Q: What is the target, and where is its site?

A: It is the protein with UniProt accession Q0ATU2, and the site spans strands, helices and loops. All structures and outcomes here come from computation rather than experiment.

Q: Here is the target: MLDKKARIRTSREYRNVFEKGKRLSGRFLIIYYVENALDNNRFGFITNKKIGMAVIRNRIKRQLRAIVREYQGQVKNKHDIVLVARAGIGKSSFEGMEKDYIAIMKKAGLFARNANKID

And here is the starting antibody Fv: VH: QVQLVQSGAEVKKPGASVKVSCKASGYTFTSYDINWVRQATGQGLEWMGWMNPDSGDTGYAQKFQGRVTMTRNTSISTAYMELSSLRSEDTAVYYCAKDLSYYETSYFDYWGQGTTVTVSS VL: QSVLTQPPSVSAAPGQKVTISCSGSSSNIGDNYVSWYQQLPGTAPKLLIYDNDKRPSGIPDRFSGSKSGTSATLGITGLQTGDEADYYCGTWDSSLSAEYVFGGGTKLTVL

This is the structural model for those sequences.
């Protein structure tokens, strides 16, 4: 479970990441990320209406939060990071989402040096 | 500043296909979805689908599933909508629209000028 | 036969006010933010109201929006002849697959 400090909460915070951040697309996910002025990372999760019904969107959000929680210790600090679910994510497995997250975060340079333990 | 410029009018026969282009400027093309909306003469607006220019992901209205393909060329900031197996009832003005829906909200803040497609025998 | 129901037409004199209703269901207006679009004769639609009640830059405050339950309302005060247009509500609908839906449109006549 992500700590309250590690959550992007307000529309203004989300907008800052979308407008000022860098963007990188994977198979199931898009990430937006920007440096913040805090001592910690913050994570946001977007599953918009285009993905499907609310129950499906809520399941996907829970799965993504679990993935982020598992790897959060490997993420470089001082970043606001928003995960946007792509339309095809409903067809993915938990393991598929996890692999996609790892690949994107490596491409973004957001994992610390020991992230290579996963490979 | 933001501008969506569409290709010119098309006249087609039943059974043909049409491909409409929409060139974007004044914003980062890959950061926002493009939606396609059509309007038959004297009728209301009809949503056809969305396309994400970065990933190429699409979502089509059920009515058009199997007949519509939405694509893009990011190097020239251009979106495309292709509608196949045309019928006379596909005669309409076709619009592209910029979607501002990376949040829980979605609306079309800028629209192209429209492309008239006429299907007649 | 639009998913969202609007009156086909409304009219009022210059300087007066009108409201335009948009009726839907829990899967669209109930669960999602509503937008309003203005379409002047012979032109593309233009965003007028977003997120139920917010105006984009350049839209005067005599245009207002609201939402209650499964209904949305567009309000226009101080009517001008340049307000003659078709007005559409729009929102996402998640009852089957996620699709964007428009109301049938309302023709405003300023007499």
């Amino acid at each position: 479970m992500l700590d309250k400090k590690a959550r992007i909460r307000t529309s203004r915070e989300y907008r800052n990441v979308f407008e000022k951040g860098k963007r990188l697309s994977g198979r199931f996910l898009i990430i937006y990320y920007v440096e913040n002025a805090l001592d910690n990372n913050r994570f946001g999760f977007i599953t918009n209406k285009k993905i499907g019904m609310a129950v499906i969107r809520n399941r996907i959000k829970r799965q993504l939060r679990a993935i982020v929680r598992e790897y959060q210790g490997q993420v470089k600090n001082k970043h606001d990071i928003v995960l946007v679910a792509r339309a095809g994510i409903g067809k993915s497995s938990f393991e598929g989402m996890e692999k996609d997250y790892i690949a994107i975060m490596k491409k973004a340079g957001l994992f610390a040096r020991n992230a290579n333990k996963i490979d | 500043q933001v501008q969506l410029v569409q290709s010119g009018a098309e006249v087609k026969k039943p059974g043909a296909s049409v491909k409409v282009s929409c060139k974007a400027s004044g914003y980062t093309f890959t950061s926002y979805d493009i939606n396609w909306v059509r309007q038959a003469t004297g009728q209301g607006l009809e949503w056809m689908g969305w396309m994400n220019p970065d990933s190429g992901d699409t979502g089509y209205a059920q009515k058009f599933q199997g007949r519509v393909t939405m694509t893009r060329n990011t190097s020239i900031s251009t979106a495309y909508m292709e509608l196949s197996s045309l019928r006379s009832e596909d005669t309409a003005v076709y619009y592209c629209a910029k979607d501002l829906s990376y949040y829980e909200t979605s609306y079309f803040d800028y629209w192209g000028q429209g492309t008239t497609v006429t299907v007649s025998s | 036969q639009s998913v969202l129901t609007q009156p086909p037409s409304v009219s009022a004199a210059p300087g007066q006010k009108v409201t335009i209703s948009c009726s839907g269901s829990s899967s669209n207006i109930g669960d999602n933010y509503v937008s309003w679009y203005q379409q002047l004769p012979g032109t593309a639609p233009k965003l007028l109201i977003y997120d139920n009640d917010k105006r984009p830059s350049g839209i005067p405050d005599r245009f207002s929006g609201s939402k209650s339950g499964t209904s949305a309302t567009l309000g226009i005060t101080g009517l001008q002849t340049g307000d003659e247009a078709d007005y559409y509500c729009g929102t996402w609908d998640s009852s089957l697959s996620a699709e964007y839906v428009f109301g049938g449109g309302t023709k405003l006549t300023v007499l």

How do we follow the changes?

A: Numbering is sequential along each chain. Binder residues are marked heavy or light; unmarked residues are the target's. Each candidate is compared with the template, the best design so far. Initially that is the starting Fv, which has no reliable pose on the target.

Q: What's the binding verdict on heavy Y32W/D57N?

A: Indifferent: predicted binding stays just as poor. Neither design settles into place, so there are no contacts to interpret, and the template stays.

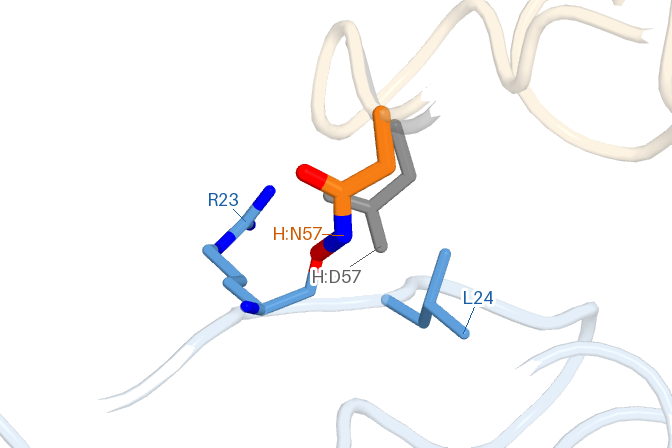
Heavy D57N with target R23 and L24, the old binder overlaid on the new pose (old side chain gray, new orange, target blue). The close-ups each come from a single predicted structure, whose polar contacts are dashed; the text counts only contacts that most of the models share.

Q: Would heavy S31G/D54Y, again with no dependable contacts beforehand, hurt how this binder sticks?

A: No, it's predicted to help greatly. A defined pose appears, with the heavy G31 backbone hydrogen-bonding to R23 and heavy Y54 lying against G26 and R27. An aromatic ring plausibly suits that loop, since glycine leaves its backbone exposed, but neither substitution is isolated. This becomes the template.

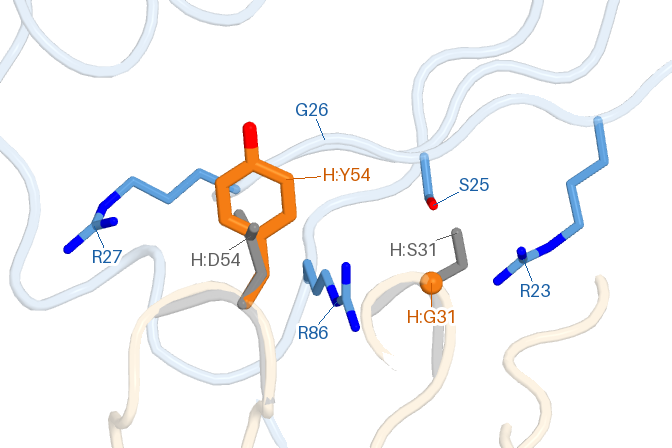
Heavy S31G/D54Y with target R23, S25, G26, R27 and R86, the old binder overlaid on the new pose.

Q: Heavy D57 touches G88, heavy S106 hydrogen-bonds to K50, light N32 meets K49 and light A98 meets K50. True or false: heavy D57M/S106Y with light N32Q/A98Y would cost some binding.

A: True, much of the predicted binding is lost, and the pose becomes uncertain. Two new tyrosines may crowd K50, though any of the four substitutions could contribute.

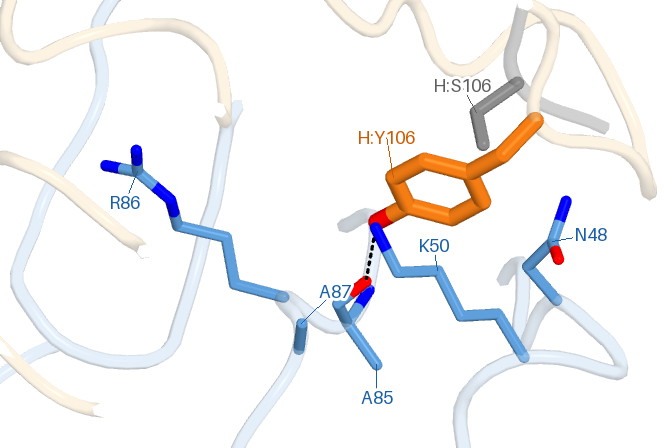
Heavy S106Y with target N48, K50, A85, R86 and A87.

Q: Any binding penalty from heavy G31D/Y54D/D57N? Those positions currently contact R23, the G26–R27 loop and G88, respectively.

A: Yes, a large predicted penalty, leaving no trustworthy pose. Acids near arginines might look attractive, but apparently they cannot replace what the glycine and the ring provide.

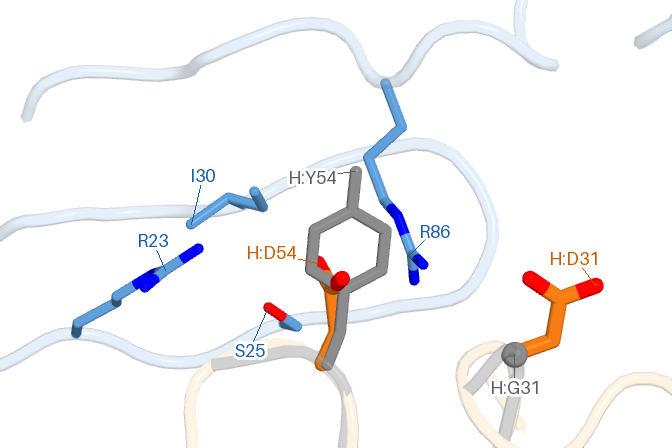
Heavy G31D/Y54D with target R23, S25, I30 and R86, the old binder overlaid on the new pose.

Q: Predict the direction in which heavy D57E/K98R/L100Y shifts affinity. Heavy D57 rests on G88, heavy K98 has no lasting contact, and heavy L100 grazes target R23 and Y32.

A: Probably downward in the prediction, so the template stays. Heavy E57 keeps G88 and adds a salt bridge to K91, while the other two make little or no contact. Hydrogen bonds from heavy Y32 to R23 and heavy S106 to K50 disappear, perhaps outweighing the bridge.

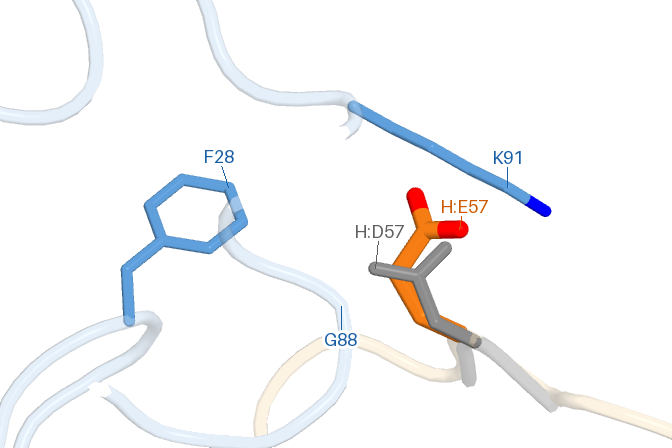
Heavy D57E with target F28, G88 and K91.

Q: I only have budget for variants that improve binding. Does heavy G31E/Y54D/D57N qualify, at the contacts with R23, G26–R27 and G88?

A: It doesn't; predicted binding falls sharply, and the binder can't be placed reliably. A longer acid at heavy 31 offers no rescue, consistent with the missing tyrosine mattering.

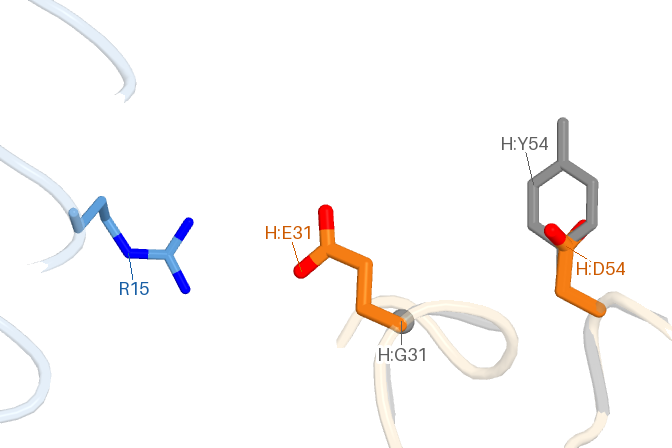
Heavy G31E/Y54D with target R15, the old binder overlaid on the new pose.

Q: What's the verdict on heavy G31S/D57N, where the template touches R23 and G88?

A: Unfavorable: weaker predicted binding. Yet the heavy S31 backbone hydrogen-bonds to R23 and S25, heavy N57 to the G88 backbone, and heavy N52 to R86, so the contacts don't explain the decline. The pose survives with heavy Y54 retained, again suggesting the ring's value.

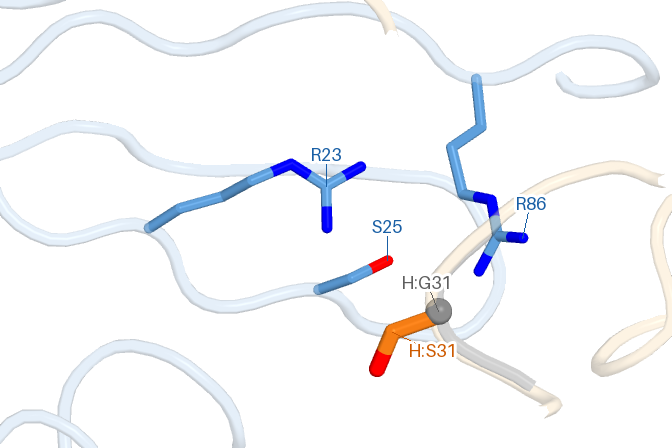
Heavy G31S with target R23, S25 and R86.

Q: Would heavy D57Y/K98R/L100Y/E104Q hurt? Heavy D57 touches G88, heavy K98 has no steady partner, heavy L100 skims target R23 and Y32, and heavy E104 skims I46 and N48.

A: No, it's expected to help, and this becomes the template. Heavy Y57 lies against F28, G88 and K91, heavy Q104 against I46, and heavy Y102 now against R15 and E19, although some contacts elsewhere go. Heavy R98 and Y100 still touch little or nothing. The broader surface of heavy Y57 is a plausible contributor, but the gain belongs to the group.

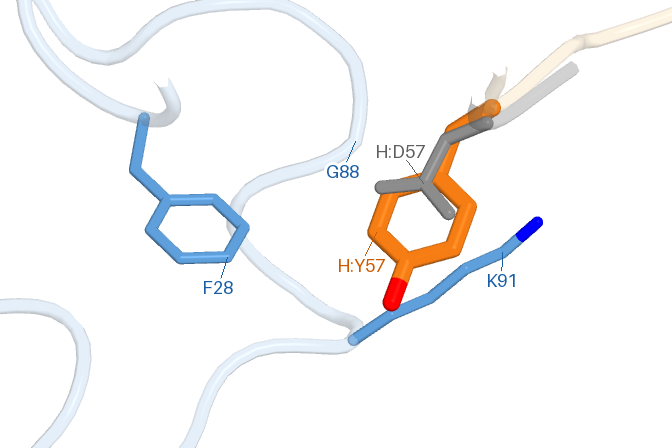
Heavy D57Y with target F28, G88 and K91.

Q: Heavy Q104 now rests on I46, while heavy Y110 has no regular contact. True or false: heavy Q104E/Y110V would cost binding.

A: False; predicted binding is about the same, and the template stays. Heavy E104 only brushes I46 and N48, heavy V110 finds no partner, and the heavy T105 backbone gains a hydrogen bond to N48. These small changes may cancel.

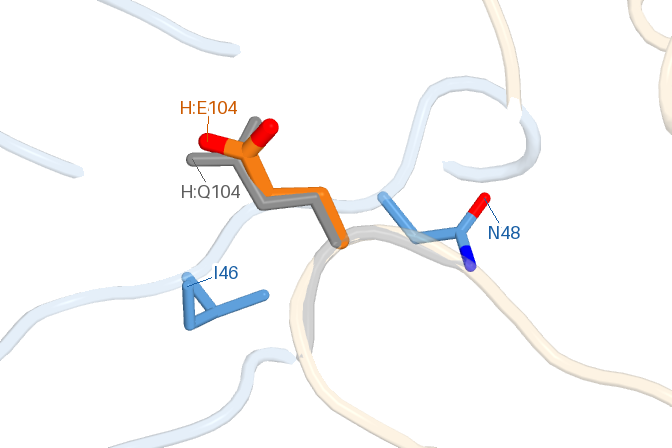
Heavy Q104E with target I46 and N48.

Q: Any penalty from heavy Q104E/S106G, given the glutamine's contact with I46 and the serine's hydrogen bond to K50?

A: Yes, a steep computed penalty. Heavy G106 loses K50, heavy E104 just grazes N48, and heavy Y102 loses its hold on R15 and E19. Since heavy Q104E seems tolerated in the previous candidate, suspicion falls on the glycine, which removes a hydroxyl and may loosen CDR-H3.

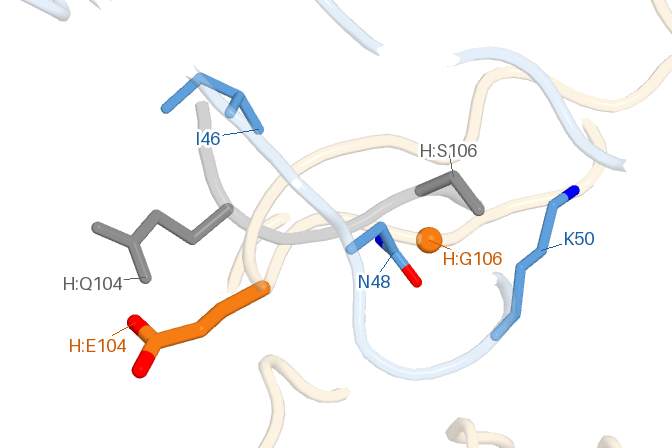
Heavy Q104E/S106G with target I46, N48 and K50.

Q: Which way does heavy Y54Q/S106Y shift affinity? The old residues contact G26–R27 and K50.

A: Downward; predicted affinity drops a long way. Heavy Q54 still touches its loop, and heavy Y106 meets K50 without the hydrogen bond. Some contacts appear elsewhere, but heavy S55 loses R27, heavy S101 loses target Y32 and heavy Y102 loses R15. Bulk at heavy 106 may displace CDR-H3, though losing the ring at heavy 54 could also matter.

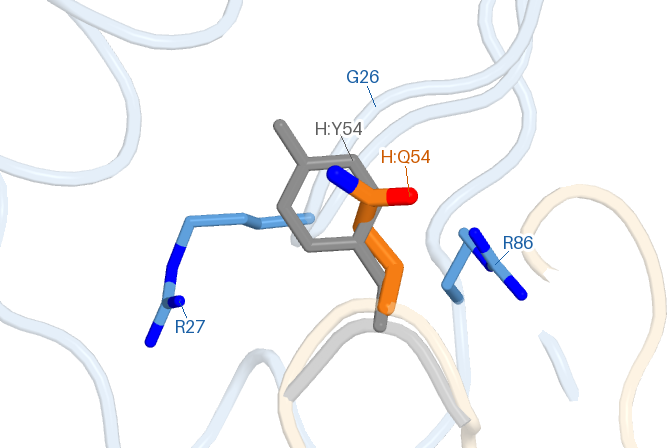
Heavy Y54Q with target G26, R27 and R86.

Q: Does heavy Q104E with light D31T earn a place in my budget? The glutamine touches I46, and the aspartate forms a salt bridge with K49.

A: It doesn't; modelled binding is flat. Heavy E104 again brushes I46 and N48. Light T31 hydrogen-bonds to K49 through backbone and side chain, which may compensate for the bridge.

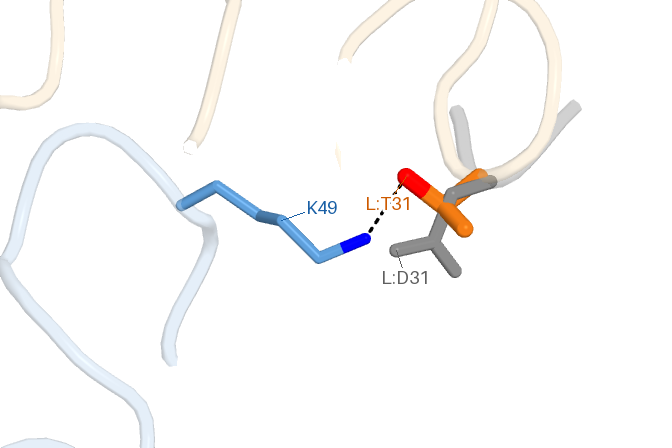
Light D31T with target K49.

Q: What's the verdict on heavy S101D with light N32T/S94D? Heavy S101 bonds to target Y32 through its backbone, and both light residues touch K49.

A: Favorable: stronger predicted binding, making this the template. Heavy D101 keeps that bond, fits against I30 and V84, hydrogen-bonds to N48 and forms a salt bridge with K50, which heavy D33 gives up. Light T32 stays on K49, and light D94 bridges to K49 and R57. Acids matched to this basic patch probably help, though the three substitutions aren't separated.

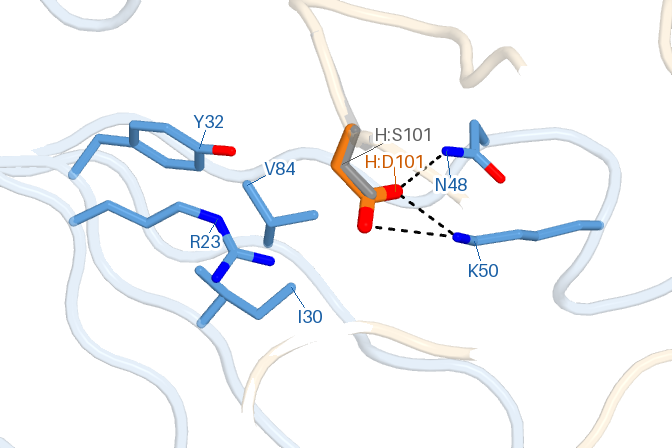
Heavy S101D with target R23, I30, Y32, N48, K50 and V84.

Q: Would heavy G31L/D99E/Q104N hurt? The heavy G31 backbone bonds to R23 and S25, heavy D99 pairs with K50, and heavy Q104 touches I46.

A: Yes, it's predicted to hurt. Those contacts persist, with added packing on S25, K50 and N48, and heavy D33 regains K50. However, heavy D101 loses its bonds to N48 and K50. The longer heavy E99 may disturb the arrangement around that lysine.

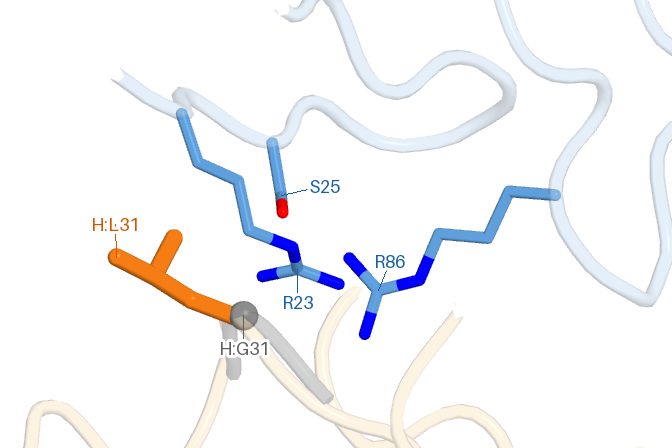
Heavy G31L with target R23, S25 and R86.

Q: Which design is best overall?

A: The one carrying heavy S31G/D54Y/D57Y/K98R/L100Y/S101D/E104Q and light N32T/S94D. It has a confidently modelled interface and is predicted to bind far better than the start.

Its sequence is: VH: QVQLVQSGAEVKKPGASVKVSCKASGYTFTGYDINWVRQATGQGLEWMGWMNPYSGYTGYAQKFQGRVTMTRNTSISTAYMELSSLRSEDTAVYYCARDYDYYQTSYFDYWGQGTTVTVSS VL: QSVLTQPPSVSAAPGQKVTISCSGSSSNIGDTYVSWYQQLPGTAPKLLIYDNDKRPSGIPDRFSGSKSGTSATLGITGLQTGDEADYYCGTWDDSLSAEYVFGGGTKLTVL

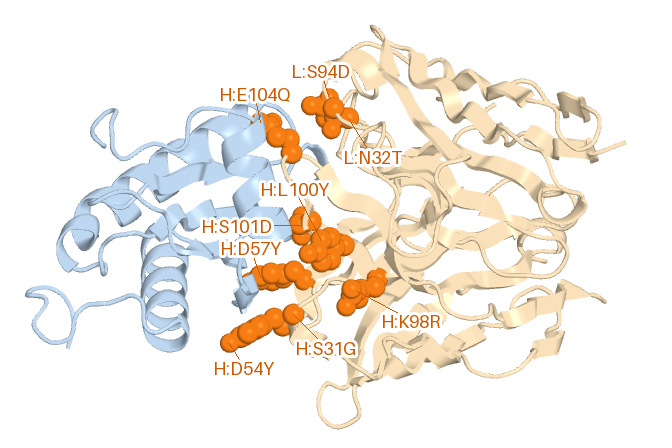
The final complex, target pale blue and binder pale orange, with side chains that differ from the start as orange spheres.

Q: What does this target want from a binder?

A: The predictions favor acids placed at its basic residues: aspartates at heavy 99 and 101 for K50, light 94 for K49 and R57, heavy 33 for R86 and light 51 for R15. They also favor tyrosines at heavy 54 and 57 against the target's loops, while heavy Y102 and Y103 cover the helix around R15. Heavy 31 fares best as glycine, bonding through its backbone. Heavy 104 appears to accept glutamine or glutamate, and light 31 aspartate or threonine.

Because substitutions come in groups, these preferences are inferences. They argue against acids at heavy 31 and 54 despite the nearby arginines, against replacing heavy S106 with glycine or tyrosine, and against crowding K50.